Side-chain variation in a minibinder directed at ribosomal protein bL28

The target was large ribosomal subunit protein bL28 from Pseudomonadota, represented by the sequence: MSRKCTLNSCKAVLSGHKVSHSNRKTKTKFLPNLQNFSLASEALGRVVRLRATPNSIRSVEHNDGLDNYLLNTSSCQLSPEAKKLKRQIKVAIAQKAAAN

The starting design was a minibinder of 94 residues: SYHFEYRTSGTAPNGISYDIVTTVFVGKKTVRNHYEIRAFDKKGNYLGVMNVNVIEPRPKSDKLIDDRFLRYAYRLAMEWAMEWIEELDEELNQ

Here is the predicted structure of the unmutated complex.
């Protein structure tokens, strides 16, 4: 079983997921334990909606937020959606630095 | 660190009602708002549960964890809830 969370490489979903909660009796327990999160990005000035495992979110909190987590995480470990967020955050930080 | 709860309820325009138990966990550096959202059809039959977390930086003063702070987090959670409630409605009207 090699299913990965939203933040850490393929099959990641960074937005809300259409899930039938009536499927609690099925063999779907091979799916990762993804929960719905809304996290602030100070660099982007907005809230990011993503699905992630609790372990990934603990890492976000350990890094004092989503921005730092993405900046401190190797891009090869990130999903395509998370890589896009990381690039956007880098651009936003650079733009704020240039404005001064 | 500490936590507190509050409860809300409502009915979406499509007639699906919901009950929400909100638990606000005030941690060292973050405030995590956890929403346990239960939905019911027009007859009151249980349709399911959704969990949402809204995580924000802890304000410099706990006085800033006020109604505006809580309403902002609640509105973010309701974005998730309303999407899900529309899906439930679509399934009921198949």
């Amino acid at each position: 079983m090699s299913r990965k969370c939203t933040l850490n490489s393929c099959k990641a979903v960074l937005s809300g997921h259409k899930v039938s909660h009536s499927n609690r009796k099925t063999k779907t327990k091979f799916l990762p334990n993804l929960q719905n999160f809304s996290l602030a990005s100070e660099a982007l000035g907005r809230v990011v909606r993503l699905r992630a495992t609790p372990n990934s979110i603990r890492s976000v909190e350990h890094n004092d937020g989503l921005d730092n987590y993405l900046l401190n995480t190797s891009s090869c470990q990130l999903s395509p959606e998370a890589k896009k967020l990381k690039r956007q955050i880098k651009v936003a930080i650079a733009q704020k630095a240039a404005a001064n | 660190s500490y936590h507190f709860e509050y409860r809300t309820s409502g009915t979406a325009p499509n007639g699906i009602s919901y009950d929400i138990v909100t638990t606000v966990f005030v941690g060292k550096k973050t405030v995590r708002n956890h929403y346990e959202i239960r939905a019911f059809d027009k007859k009151g039959n249980y349709l399911g549960v959704m969990n949402v977390n809204v995580i924000e930086p802890r304000p410099k003063s706990d006085k800033l964890i006020d109604d505006r702070f809580l309403r902002y987090a609640y509105r973010l959670a309701m974005e998730w809830a309303m999407e899900w409630i529309e899906e439930l409605d679509e399934e009921l009207n198949q």

The site comprised target strand segments Gln35–Ala40 and Val47–Arg51, a helix bearing Glu61, and nearby loops. The binder's fourth strand paired with the target, its Asn53 and Ile55 forming backbone hydrogen bonds along target Asn36–Ser38. From the binder's helix, Leu76, Trp80 and Glu83 met the target strands, while binder Lys29 formed a salt bridge with target Asp64.

All structures and binding effects described here were computed rather than measured. Each candidate was made from, and compared with, the best design so far, termed the template.

1. The L76K+E83D candidate was predicted to bind worse than the starting design. In the binder's helix, Leu76 had rested against target Val47 and Glu83 had formed a salt bridge with target Arg49. The candidate could not be placed reliably on the target. A charge beside valine and a shorter reach toward arginine were both plausible causes.

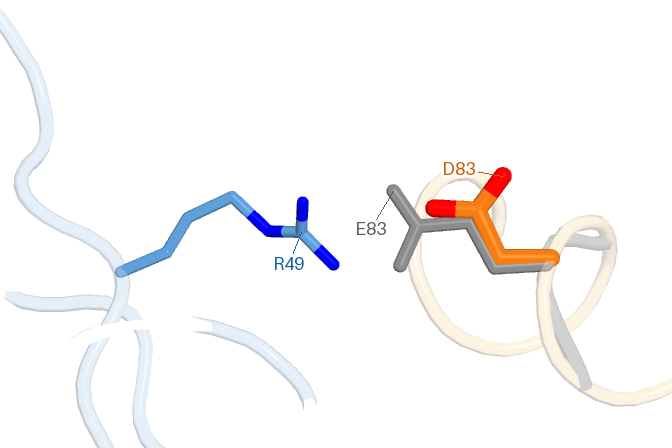
E83D overlaid on the template's pose near target Arg49, with the old side chain gray, the new one orange and the target blue. Here and below, any dashes link polar atoms that lie close in one sampled model; only those that persist from model to model count as bonds in the text.

2. With T30I+R32H, modelled recognition of the target improved. On the binder's third strand, Thr30 and Arg32 had only grazed target Glu61. Ile30 now packed against target Glu61 and Asp64, His32 lay against Glu61 and hydrogen-bonded to it, and binder Pro57 gained contact with target Glu42. Isoleucine's larger nonpolar surface may have suited the carbon portions of the acidic side chains, although neither edit was isolated. This candidate became the template.

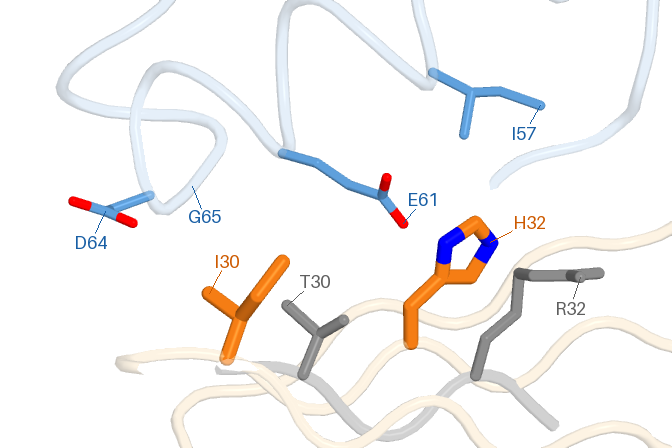
T30I and R32H with target Ile57, Glu61, Asp64 and Gly65.

3. The predicted affinity of I30A+M50H fell far below that of the template, and no dependable binding mode emerged. Alanine presumably surrendered the packing of binder Ile30 against target Glu61 and Asp64. Met50, on the binder's fourth strand, had only brushed target Asn36, but its replacement may also have contributed.

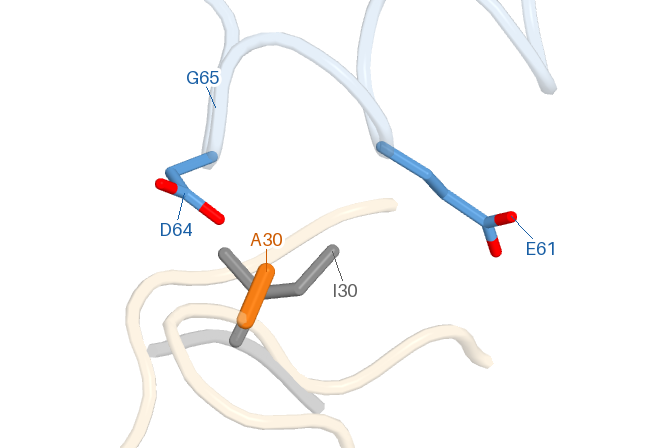
I30A overlaid on the template's pose beside target Glu61, Asp64 and Gly65.

4. Set against the template, N53F+W80L was computed to bind far worse. Besides pairing through its backbone, binder Asn53 had hydrogen-bonded to target Gln35 and touched Phe37. Binder Trp80 had covered target Asn36, Phe37, Arg49, Leu50 and Arg51 and hydrogen-bonded to Ser38. No reliable complex was obtained, perhaps because neither new side chain could hydrogen-bond and leucine offered much less surface than tryptophan.

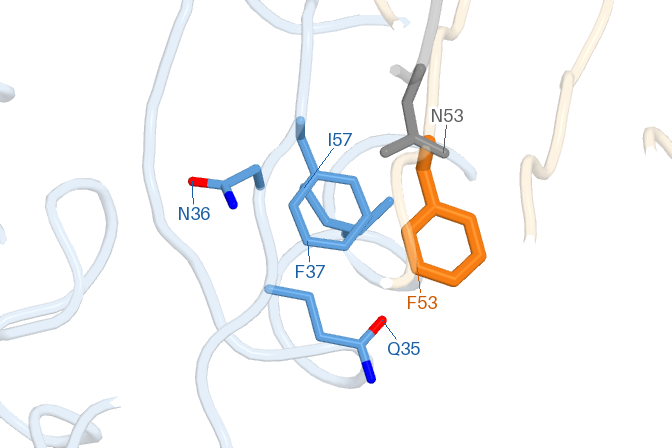
N53F with target Gln35, Asn36, Phe37 and Ile57.

5. When H32S+W80E was introduced, predicted recognition deteriorated sharply, leaving the binder's placement uncertain. Serine was probably too short to keep the hydrogen bond from binder His32 to target Glu61. Glutamate at binder position 80 put a charge where a broad ring had covered target Phe37 and Leu50, a likely penalty despite the neighbouring arginines.

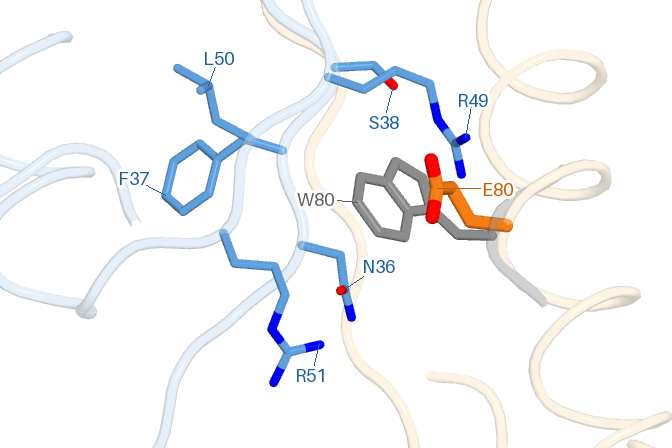
W80E overlaid on the template's pose among target Asn36–Ser38 and Arg49–Arg51.

6. The affinity computed for I55T+W80F trailed the template's by a wide margin. Binder Ile55 had packed against target Phe37 and Leu39 while its backbone paired with Ser38 and Ala40. Without a trustworthy model, the explanation remained an inference: threonine kept the branching but lost hydrophobic surface, and phenylalanine lacked both the breadth of Trp80 and its ring NH for bonding to target Ser38.

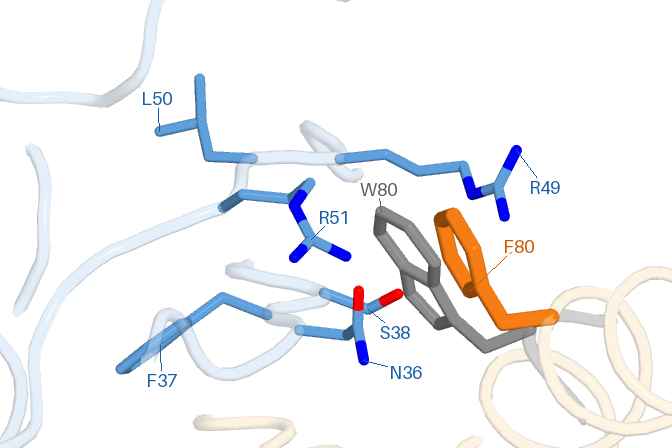
W80F overlaid on the template's pose among target Asn36–Ser38 and Arg49–Arg51.

7. The N53S+L76S candidate was predicted to bind much more weakly than the template, and its contacts could not be assigned. Binder Asn53 had reached target Gln35 and Phe37, and binder Leu76 had lain against target Ser38 and Val47. Small polar serines may have left gaps beneath both the binder's strand and its helix.

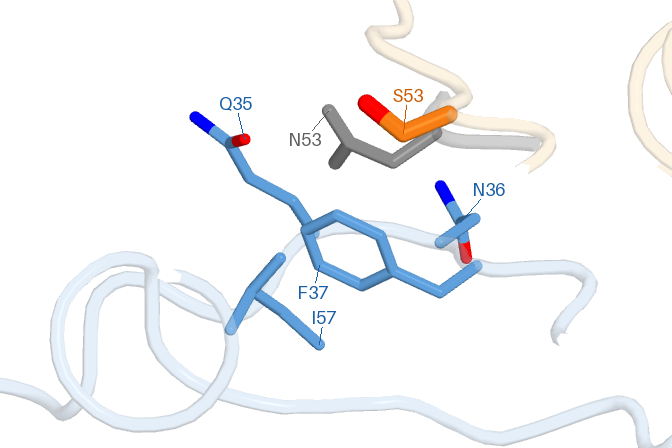
N53S with target Gln35, Asn36, Phe37 and Ile57.

8. With G27L+H32R, recognition was predicted to improve. Gly27, in a binder loop, had made no consistent contact, whereas Leu27 packed against target Glu61. Restoring binder Arg32 exchanged histidine's hydrogen bond and packing for a salt bridge with the same glutamate. Added nonpolar contact, charge pairing or both could have explained the gain. The new template differed from the start by G27L+T30I.

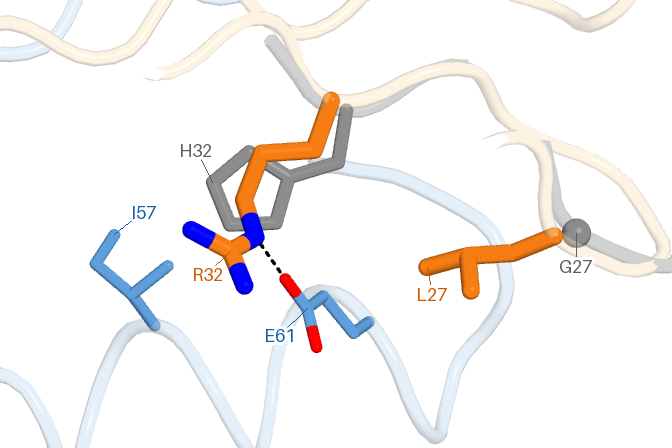
G27L and H32R with target Ile57 and Glu61.

9. The modelled affinity of N53L+P57F lay far below the template's, with no credible arrangement of the complex. Leucine approximated binder Asn53 in size but could not reproduce its hydrogen bond to target Gln35. Further along the strand, Pro57 had fitted against target Ala40 and Glu42, where a phenyl ring may have been too bulky.

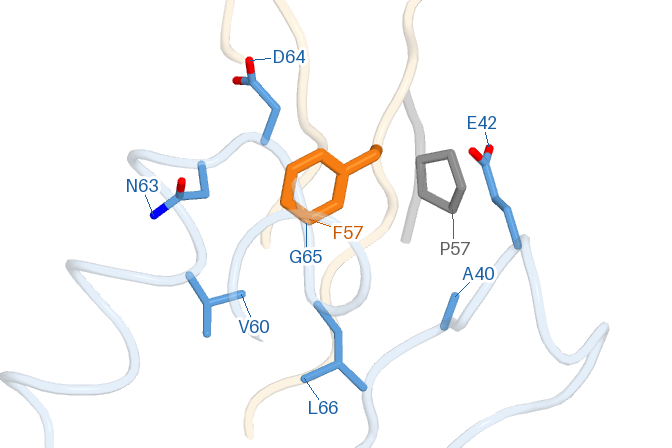
P57F overlaid on the template's pose near target Ala40, Glu42, Val60 and Asn63–Leu66.

10. For V52Q+E79Q, computed binding was far poorer than for the template, and the docking was unresolved. Val52 on the binder's fourth strand had made only marginal contact with target Asn36, as had Glu79 on its helix with target Arg49. These contacts did not explain so large a loss.

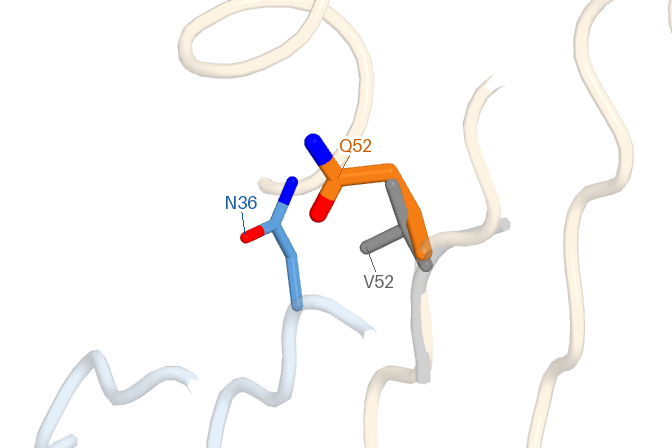
V52Q beside target Asn36.

11. Once M50R+N51Y was made, predicted recognition declined steeply. Binder Arg50, like methionine, only grazed target Asn36. Binder Tyr51 retained packing against target Gln35 and backbone pairing with Asn36, but lost a further hydrogen bond to Asn36, and the binder shifted on the target. The shift suggested that the larger side chains were poorly accommodated at this end of the strand.

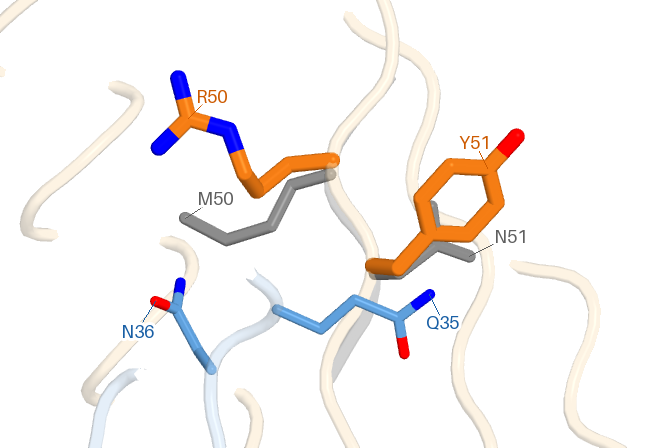
M50R and N51Y with target Gln35 and Asn36.

12. The affinity expected of R32Q+N53I fell far short of the template's, and no reliable orientation was found. Neutral glutamine could not preserve the salt bridge between binder Arg32 and target Glu61. Isoleucine, although well suited to strands, lacked the amide that binder Asn53 had offered to target Gln35. Either loss might have been responsible.

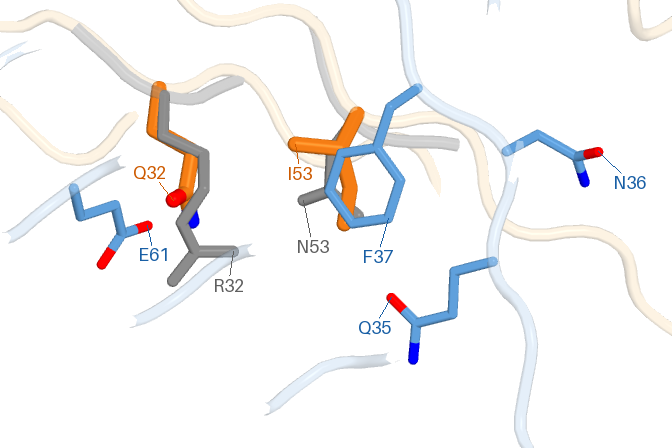
R32Q and N53I overlaid on the template's pose with target Gln35–Phe37 and Glu61.

13. The N53M+E87V candidate was computed to bind far worse than the template and gave no dependable complex. Glu87, in the binder's helix, had touched target Met1 and hydrogen-bonded to its backbone, a bond unavailable to valine's side chain. Methionine again removed the amide at binder position 53 facing target Gln35, a recurring and plausible cause of the decline.

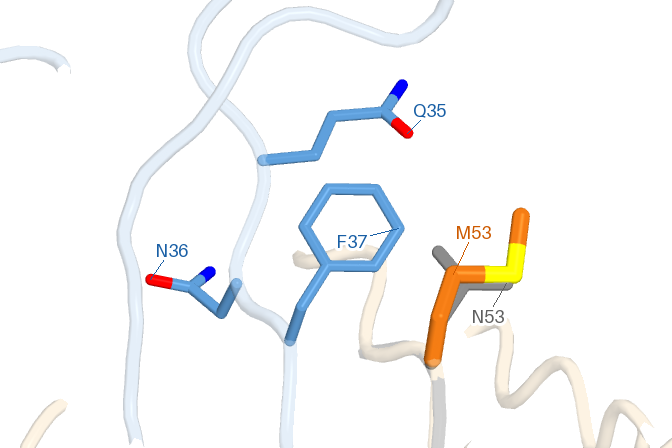
N53M with target Gln35, Asn36 and Phe37.

14. With I55V+E83L, modelled recognition deteriorated greatly and the interface was left undefined. Valine shortened binder Ile55, which had packed against target Leu39, and leucine removed the charge with which binder Glu83 had engaged target Arg49. The latter was chemically the harsher edit, but their effects could not be separated.

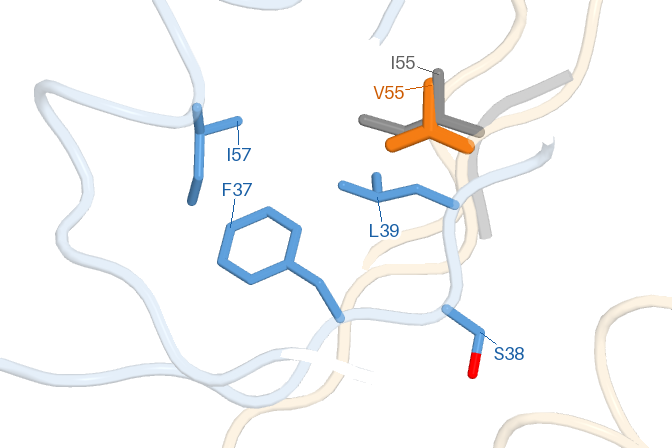
I55V with target Phe37, Ser38, Leu39 and Ile57.

15. The predicted affinity of V52H+E83W was much lower than the template's, and its binding geometry was uncertain. Tryptophan can stack against arginine, yet here it apparently did not compensate for the salt bridge from binder Glu83 to target Arg49. Histidine also replaced the binder's strand-favoring Val52, which had lightly touched target Asn36.

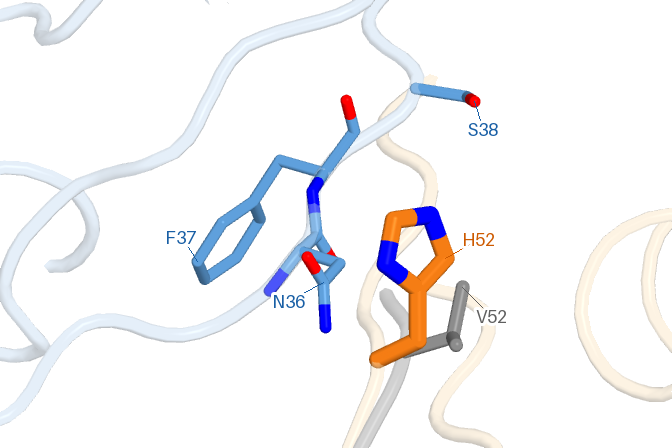
V52H overlaid on the template's pose near target Asn36, Phe37 and Ser38.

16. Compared with the template, R32K+E83L was predicted to bind far worse, again without a reliable placement. Lysine kept the positive charge that binder Arg32 had presented to target Glu61, though with less reach. E83L had now accompanied a large loss alongside different conservative edits, strengthening the inference that target Arg49 needed an acidic partner.

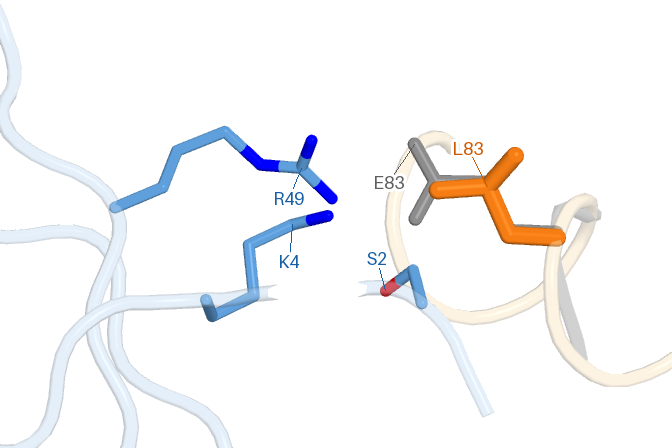
E83L overlaid on the template's pose with target Ser2, Lys4 and Arg49.

17. The affinity computed for M50N+E79W lagged far behind the template's, and no convincing complex resulted. Binder Met50 and Glu79 had merely skirted target Asn36 and Arg49, respectively, so the contacts offered little explanation. An effect on the binder's own fold remained possible.

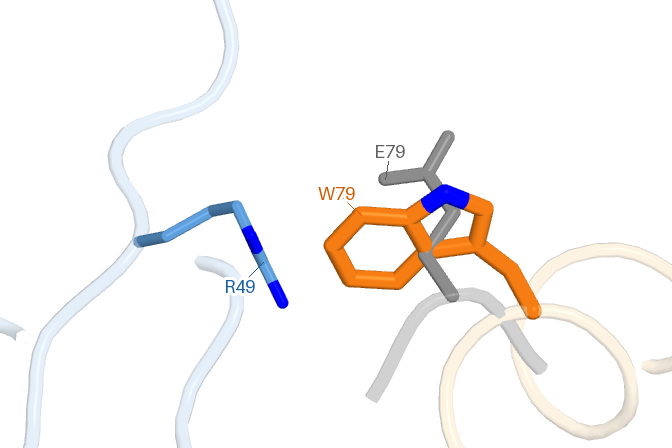
E79W overlaid on the template's pose beside target Arg49.

18. When E56L+E87D was introduced, predicted recognition improved. On the binder's fourth strand, Leu56 only brushed target Ala40, as Glu56 had. In its helix, Asp87 lost the hydrogen bond and packing that Glu87 had made with target Met1. The contacts did not account for the gain, although leucine's greater strand preference may have helped. Both edits were carried into the template.

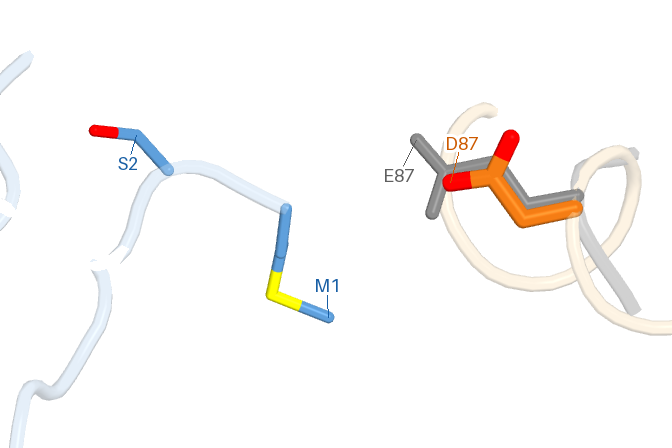
E87D with target Met1 and Ser2.

19. The predicted affinity of I16F+N51Q roughly equalled that of the template, which was retained. Position 16, on the binder's second strand, had no persistent target contact with either side chain. Binder Gln51 only grazed target Gln35 and Asn36, lacking the backbone hydrogen bonds between Asn51 and Asn36, which suggested that this end of the pairing could loosen at little cost.

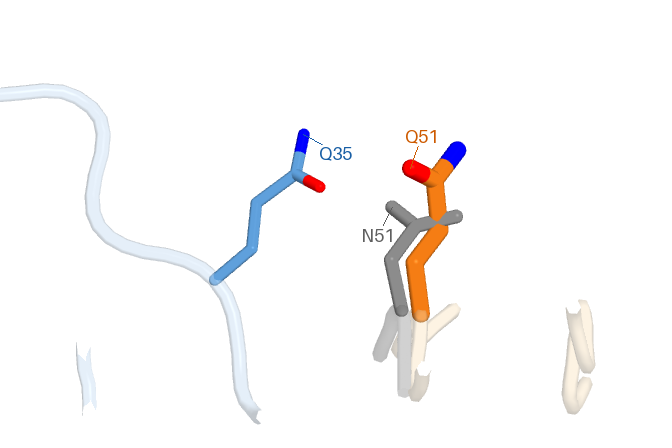
N51Q beside target Gln35.

The best design overall was candidate 18, which carried G27L+T30I+E56L+E87D. Its interface was modelled with confidence, and its predicted binding ranked far above that of the start. Its sequence was: SYHFEYRTSGTAPNGISYDIVTTVFVLKKIVRNHYEIRAFDKKGNYLGVMNVNVILPRPKSDKLIDDRFLRYAYRLAMEWAMEWIEDLDEELNQ

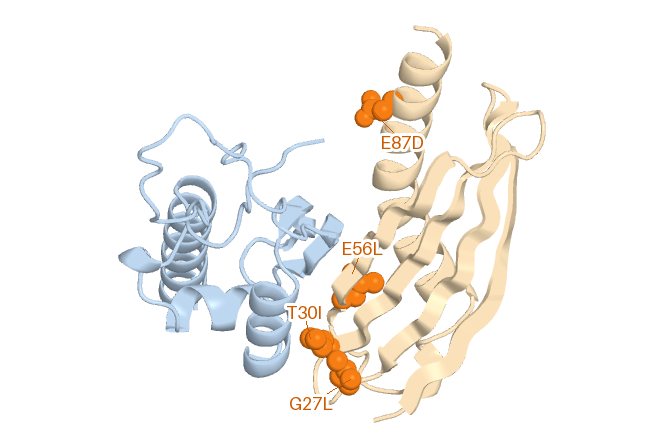
The final complex, with the target pale blue, the binder pale orange and side chains differing from the start as orange spheres.

Taken together, the predictions favored a binder strand paired along target Asn36–Ala40, with asparagine at binder position 53 bonding to target Gln35, isoleucine at 55 against target Leu39, and compact proline at 57 beside target Ala40 and Glu42. On the binder's helix they favored tryptophan at 80 to span the target strands and bond to Ser38, leucine at 76 against target Val47, and glutamate at 83 opposite target Arg49. Around target Glu61 and Asp64, the preferred combination was isoleucine at binder position 30, arginine at 32 and leucine at 27, although Leu27 was not among the final contacts.

The predictions disfavored candidates that replaced binder Asn53, Trp80 or Glu83, or that made positions 30, 55 or 76 smaller or more polar. They also argued for keeping binder Met50 and Val52, which in the final model packed against target Met1 and Asn36, and for caution at Glu79 despite its slight contact. Because every candidate carried paired edits, these preferences were firmer for the combinations than for any single residue.